# Substitutions in a minibinder against Carlavirus triple gene block protein 1

The starting design is a 78-residue minibinder that sets two helices against its target, triple gene block protein 1 from Carlavirus.

Target sequence: MEVIIDKLLDLGFKRTPLPLREILVVNCVPGAGKTSFIRKLIQSDPNFEAFTTGKPDIPNLTGNYIAKWEGICSPDKVTILDEYQRLTTYPEGVQVVFGDPTQSCKPFILAPHLTSFQTHRFGSETCNLLNSIGFPISSVKSDLVRIGDIFSEDLTGQVICCEPEVEKLLTAHCVEYLNCEEVIGQTFETVTFVTANSISKSNKQKHLVCLTRHSKELLILCPDGLYV

Starting binder: SKERFEEVKKVAKKLGKEYYKLYKKGDTSYLGKPINASKKTLFRLMDLYWKTARNMREGKSDITAEEFKEKFFKIILS

Predicted starting complex, target first:
Amino acid sequence: MEVIIDKLLDLGFKRTPLPLREILVVNCVPGAGKTSFIRKLIQSDPNFEAFTTGKPDIPNLTGNYIAKWEGICSPDKVTILDEYQRLTTYPEGVQVVFGDPTQSCKPFILAPHLTSFQTHRFGSETCNLLNSIGFPISSVKSDLVRIGDIFSEDLTGQVICCEPEVEKLLTAHCVEYLNCEEVIGQTFETVTFVTANSISKSNKQKHLVCLTRHSKELLILCPDGLYV
Amino acid sequence: SKERFEEVKKVAKKLGKEYYKLYKKGDTSYLGKPINASKKTLFRLMDLYWKTARNMREGKSDITAEEFKEKFFKIILS
């Protein structure tokens, strides 16, 4: 338990005032490096085992990979569960959970003992935008965010959208694009996000995916050029 | 011409912003006339502008801002 805490503190995670109890809770933002940390930990220390409620690792010859969570763990190991926000019930037998509650419409939420609000993917201008709409996140990188209107601005870089009617418009004008489902797990230097709507409770997850795919530049195109 | 295209862009931006406000509010009236403030119509207006902009850039069209405005309102009021 304390070995994990010390390692996470060394990586820049922050300790909350919440006293430790039966389970250590670690909440992260997108691009914070949680899954890579878990992989390195189970490869270096056989006392740990790791599962996920999301997509498990491809099995490897070492046997040290993040497996699918099926509710069963070894009683003689320290069990780590990734993507805990996808749970529906309390994870019996688990000692450490990692997740990002902001990436789920109906997240399972525990009060965190450790947090990271720092991304390594995009920069401070995008973080400022995300903070202005209620998503705490920081970056030491710089980027550029522009908000423009569909009726006057040109498209640049990779075009991304999350609305079927926008897909129809882009297709009608022979614009190559990726939708929010297709863009998951990908990063591009320059992105144009085309949307007919501002962020709302019903589109929040899809918008967050589209706003966080770039490393250098993001152009948001919307009908009034204001988005927020 | 280049000057005409800049004026068309200014009109498209202004009218598009006005229509988006009607669409977001769900208004049924514009300038005292009944309208169908819908997502479908919003996208028809975007399609109109993108086609117009492409044609003017390629020299295939040189319409005035007033001609564009007439096409724009025809879609809104249809």

Every structure and every effect on binding described here is a computed prediction, not a measurement.

The binder's second helix supplies the core of the interface. Its Phe43, Met46, Tyr49 and Trp50 cover a largely hydrophobic target surface that includes Ile150, Phe151, Leu155, Val166, Leu169 and Leu170. Around this core, binder Lys39 and Arg57 form salt bridges with target Glu165 and Asp154, respectively, while binder Asp47 and Arg54 hydrogen-bond to target His173. The first helix leans on target loops, reaching Asp149, Phe151, Pro223 and Asp224.

## Round 1: Tyr20 to His

For binding to the target, changing Tyr20 to His is predicted to be harmful. From the first helix, the tyrosine rests against target Pro223 and Asp224. Histidine's smaller, more polar ring may cover this loop less well, but the variant cannot be placed reliably enough to confirm that. Tyr20 stays.

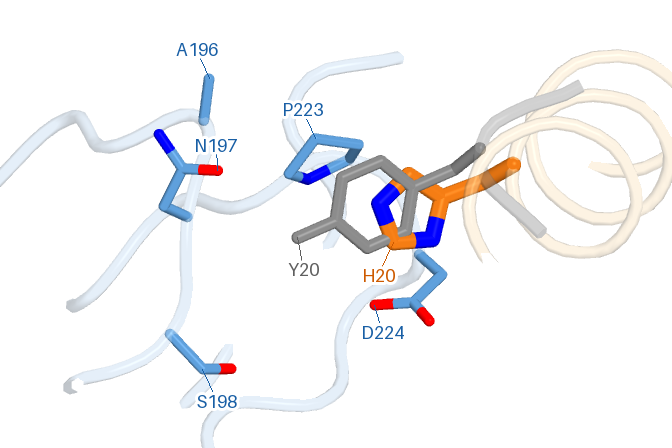
Tyr20 (gray) to His (orange), with target residues in blue, including Ala196, Pro223 and Asp224. The close-ups each come from a single predicted structure, whose polar contacts are dashed; the text goes by what most predictions agree on, which may be fewer bonds.

## Round 2: Met46 to Ile

Changing Met46 to Ile is expected to improve binding. In the middle of the core, methionine touches target Ile150, Phe151, Leu169 and Pro223, and isoleucine keeps all but the proline. The gain may arise because a branched, less flexible side chain gives up less freedom on entering the same hydrophobic site. Ile46 is carried forward.

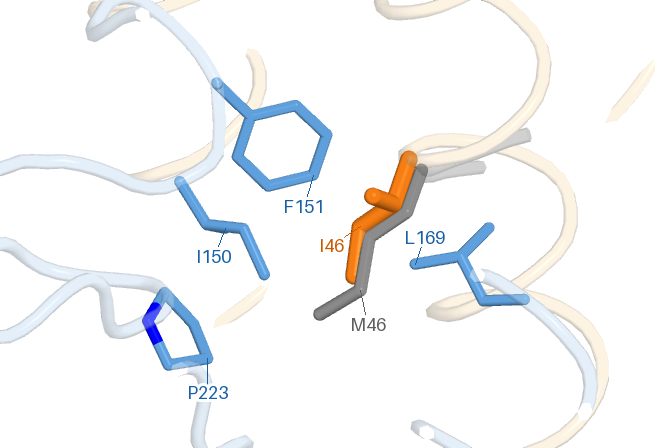
Met46 to Ile, with target Ile150, Phe151, Leu169 and Pro223.

## Round 3: Arg57 to Met

Arg57 to Met, when placed in the best design so far, shifts predicted binding unfavorably. The salt bridge to target Asp154 disappears, and the uncharged methionine finds no lasting partner. Elsewhere, binder Tyr49 gains a hydrogen bond to the backbone of target Phe151, while binder Ala12 and Lys13 lose their hold on target Phe151 and Asp149. Any of these losses could contribute, and Arg57 is retained.

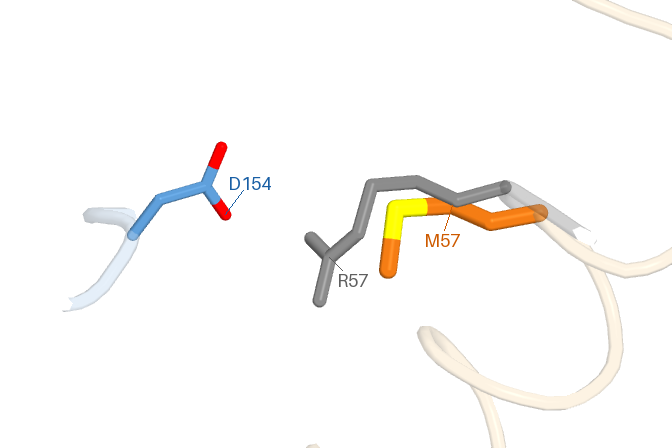
Arg57 to Met, with target Asp154.

## Round 4: Tyr20 to Asn

If Tyr20 were changed to Asn, predicted binding would be severely compromised. Asparagine hydrogen-bonds to target Asp224, and binder Lys24 gains a salt bridge to the same residue. However, the contact with target Pro223 is lost, as is that between binder Ala12 and target Phe151. Together with the histidine result, this suggests that a large aromatic ring against the proline is worth more than added polar bonds. The tyrosine is kept.

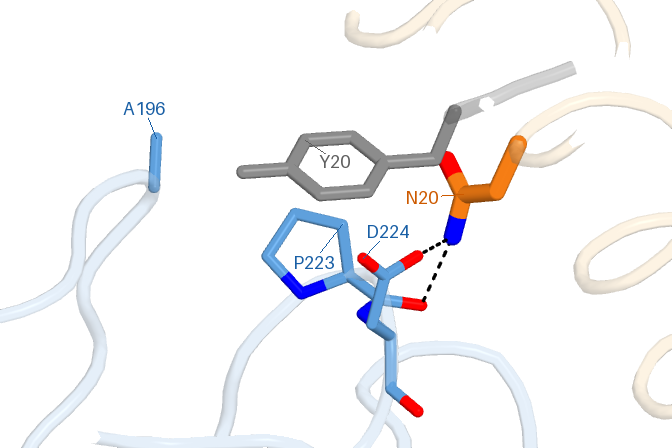
Tyr20 to Asn, with target Ala196, Pro223 and Asp224.

## Round 5: Ala53 to Gln

Think of Ala53 to Gln as a predicted upgrade to binding. Alanine at this second-helix position makes no consistent contact, whereas the longer glutamine just grazes target Asp154. Binder Lys9 also comes to rest on target Ser152, while binder Ala12 and Lys13 leave target Phe151 and Asp149. A polar side chain that reaches the loop plausibly helps, though so light a touch hardly explains the gain. Gln53 is carried forward.

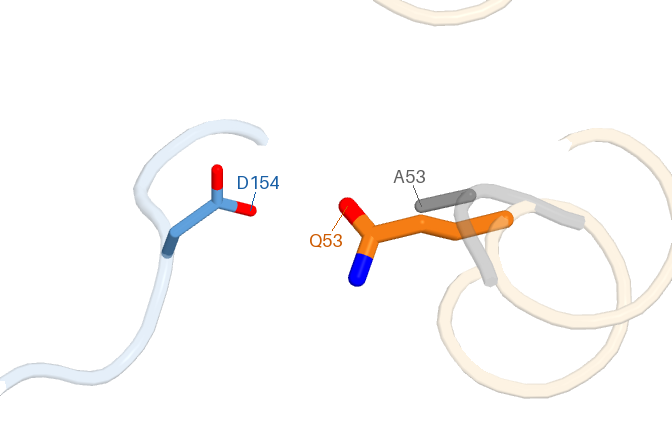
Ala53 to Gln, with target Asp154.

## Round 6: Arg54 to Lys

For modelled binding, Arg54 to Lys is harmful. The arginine, on the second helix, hydrogen-bonds to target His173, but lysine holds no stable contact. A hydrogen bond gained between binder Tyr49 and the backbone of target Phe151 does not compensate. Since the charge is unchanged, arginine's reach and guanidinium group are probably what matter. Arg54 remains.

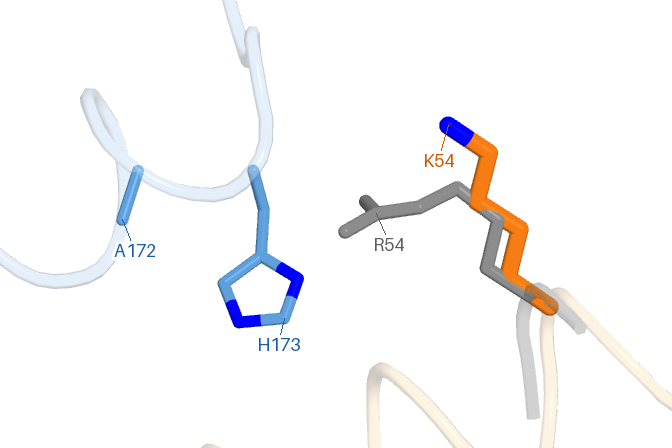
Arg54 to Lys, with target Ala172 and His173.

## Round 7: Lys13 to Tyr

Changing Lys13 to Tyr is expected to weaken binding greatly. In the best design so far, this first-helix lysine lies against target Ser152. Tyrosine touches both Ser152 and Asp149, and binder Tyr49 gains its bond to the target Phe151 backbone, but binder Lys9 loses Ser152. The contacts do not account for so large a drop, although placing a bulky, uncharged ring near an aspartate may be costly. Lys13 is retained.

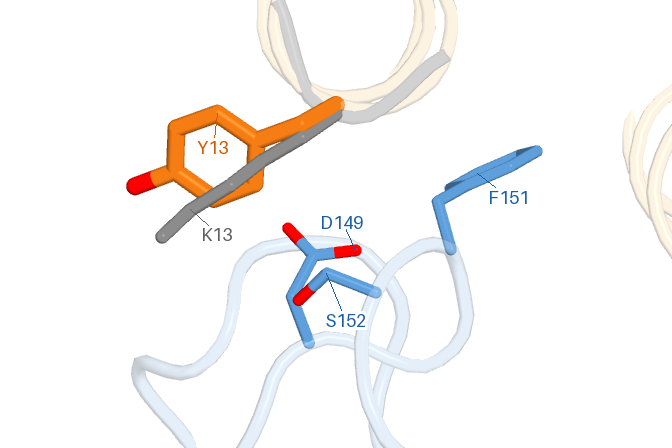
Lys13 to Tyr, with target Asp149, Phe151 and Ser152.

## Round 8: Tyr49 to Val

Tyr49 to Val, when placed in the best design so far, shifts predicted binding favorably. Tyrosine lies across target Phe151 and Ser152, while valine meets only Phe151. Binder Lys13 regains target Asp149, and binder Leu42 and Leu45 draw away from target Pro223 and Phe151. A compact hydrophobic group may let the target loop settle more comfortably against the helices, even with less surface in contact. Val49 is carried forward.

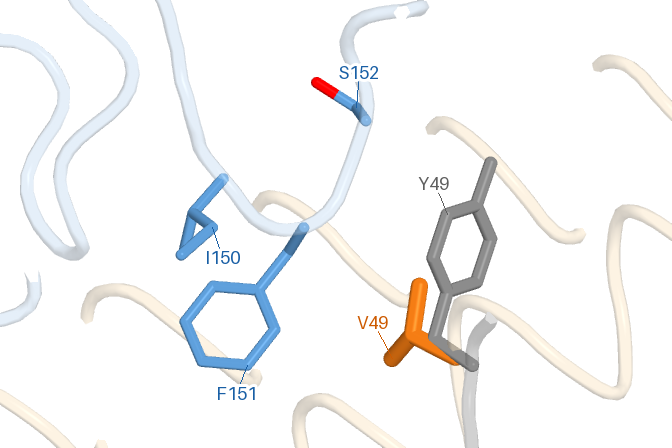
Tyr49 to Val, with target Ile150, Phe151 and Ser152.

## Round 9: Leu45 to Trp

If Leu45 were changed to Trp, computed binding would be essentially untouched. This second-helix leucine now only brushes target Phe151, and tryptophan makes fuller contact with it. The extra packing may add little because binder Ile46 and Val49 already engage that ring. The design keeps Leu45.

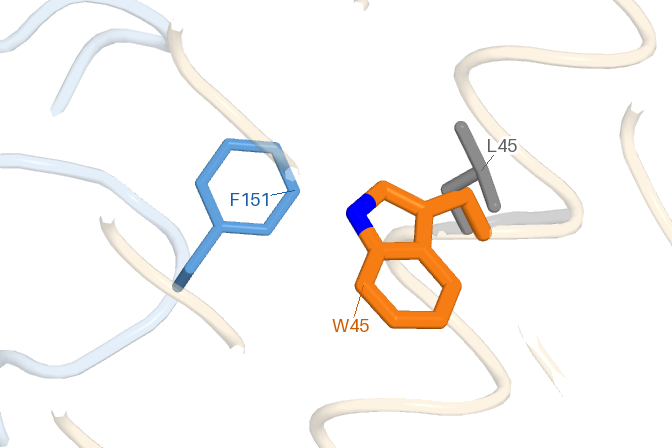
Leu45 to Trp, with target Phe151.

## Round 10: Arg57 to His

Think of Arg57 to His as a roughly neutral substitution for predicted binding. Histidine gives up the salt bridge to target Asp154 and forms nothing persistent in its place. The bridge therefore seems dispensable in this design, and the earlier penalty for methionine may reflect its hydrophobicity, the accompanying losses or the different surrounding sequence. Arg57 stays.

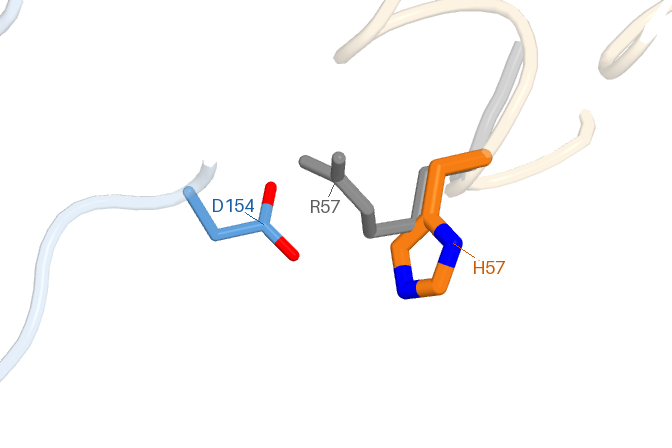
Arg57 to His, with target Asp154.

## Round 11: Phe43 to His

For binding to the target, Phe43 to His is predicted to be very harmful. Phenylalanine nestles against Glu165, Val166 and Leu169 on a target helix and Ala196 on a nearby loop. The histidine variant has no trustworthy placement, so its contacts are unknown. A polar ring is presumably a poor match for this mostly nonpolar site, and Phe43 is kept.

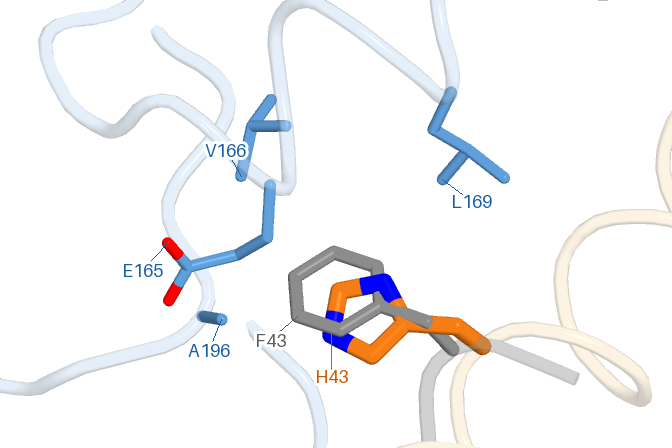
Phe43 to His, with target Glu165, Val166, Leu169 and Ala196.

## Round 12: Val49 to Leu

Changing Val49 to Leu is expected to weaken binding. Leucine still meets target Phe151, and binder Leu42 and Gln53 gain contacts with target Phe151 and Ser152, so lost contacts are not the explanation. With valine favored over both leucine and tyrosine, the position appears to suit a small side chain. Val49 remains.

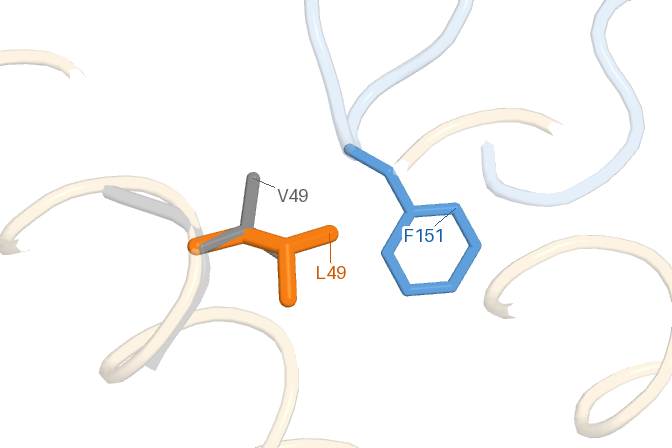
Val49 to Leu, with target Phe151.

## Round 13: Lys9 to Tyr

Lys9 to Tyr, introduced into the best design so far, shifts computed binding unfavorably. Both side chains reach from the first helix to target Ser152, so the contacts leave the difference unexplained. One possibility is that lysine's positive charge complements the acidic target stretch containing Asp149, Glu153 and Asp154. Lys9 is retained.

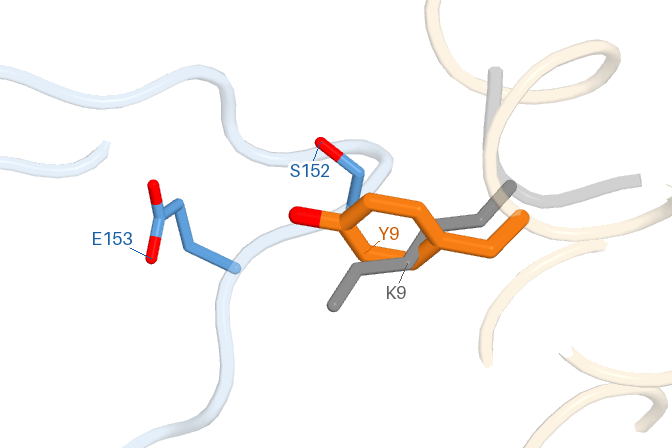
Lys9 to Tyr, with target Ser152 and Glu153.

## Round 14: Ile46 to Phe

If Ile46 were changed to Phe, modelled binding would be compromised. Phenylalanine touches the same target residues as isoleucine: Ile150, Phe151 and Leu169. The likely difference is shape, with a broad ring fitting this space less well than a compact aliphatic group. Ile46 stays.

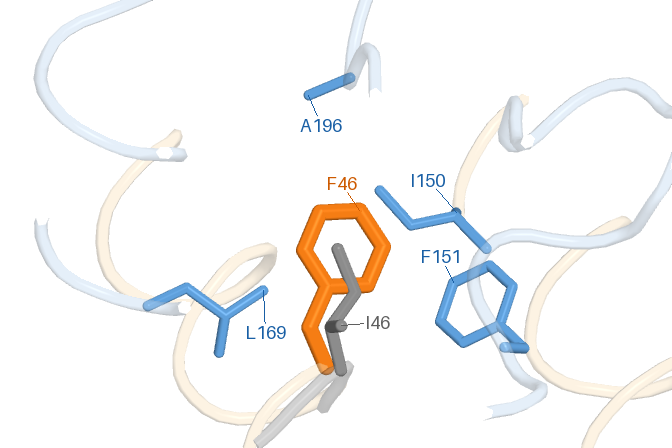
Ile46 to Phe, with target Ile150, Phe151, Leu169 and Ala196.

## Round 15: Ile46 to Gln

Think of Ile46 to Gln as a large predicted downgrade to binding. Isoleucine sits among target Ile150, Phe151 and Leu169, whereas the arrangement of the glutamine variant is uncertain. Burying an amide among these side chains would probably strip away its water without supplying new hydrogen-bond partners. The isoleucine is kept.

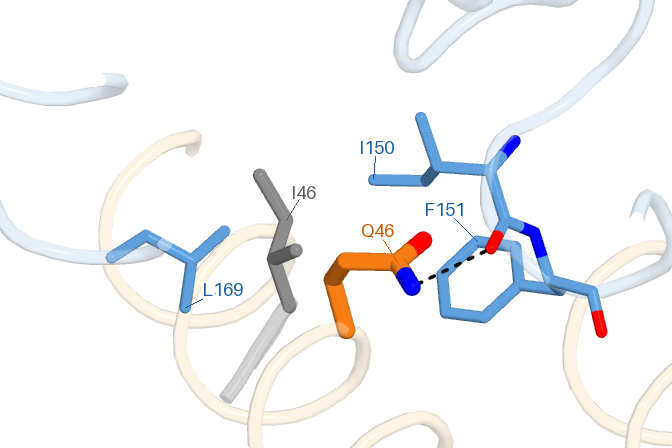
Ile46 to Gln, with target Ile150, Phe151 and Leu169.

## Round 16: Trp50 to Met

For predicted binding, Trp50 to Met is very harmful. Tryptophan spans target Leu155, Leu169, Leu170 and His173 and donates a hydrogen bond to the backbone of target Ile150. Methionine reaches only Leu169 and His173 and cannot donate that bond. Both the broad ring and its NH group probably matter, though this substitution cannot separate them. Trp50 is retained.

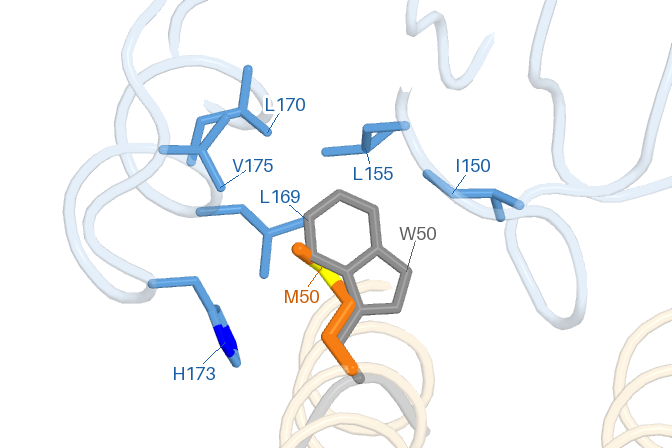
Trp50 to Met, with target Ile150, Leu155, Leu169, Leu170 and His173.

## The final design: Met46 to Ile, Tyr49 to Val and Ala53 to Gln

The best design overall is the one reached in round 8, and it is predicted to bind far better than the starting design.

Final binder: SKERFEEVKKVAKKLGKEYYKLYKKGDTSYLGKPINASKKTLFRLIDLVWKTQRNMREGKSDITAEEFKEKFFKIILS

In its confidently modelled interface, binder Gln53 hydrogen-bonds to the backbone of target Phe151, a role that Tyr49 fills in the starting design. Binder Lys24 also forms a salt bridge with target Asp224.

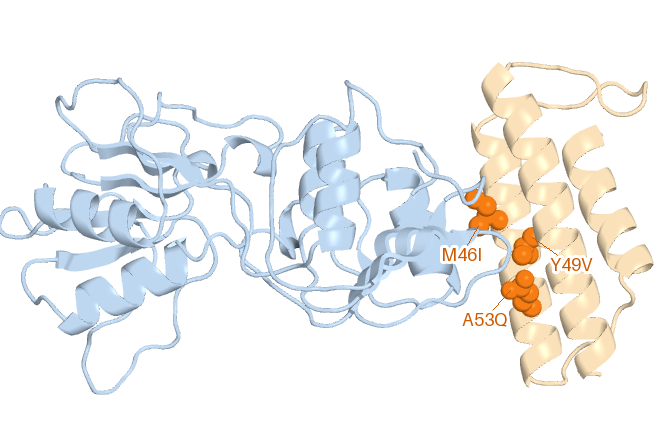
The final complex, with the target in pale blue, the binder in pale orange and the substituted side chains Ile46, Val49 and Gln53 as orange spheres.

## What this target wants from a binder

The predictions favor a second helix whose hydrophobic side chains match their sites in size. Phe43 lies against target Val166 and Leu169, and Trp50 combines broad packing with a bond to the target backbone. Compact, branched Ile46 and Val49 suit the surface around target Phe151.

Around this core, they favor a large aromatic ring at binder position 20 against target Pro223, glutamine at 53 within reach of the target loop, and arginine at 54 for target His173. Lysine is preferred to tyrosine at binder positions 9 and 13, beside the acidic stretch. Binder position 45 tolerates tryptophan, and 57 tolerates histidine, although methionine there fares worse in an earlier design.

The predictions argue against polar residues at binder positions 43 and 46, smaller side chains at 20 and 50, and extra bulk at 46 and 49. Added contacts alone are a poor guide on this surface, where several variants gain them and still lose predicted binding.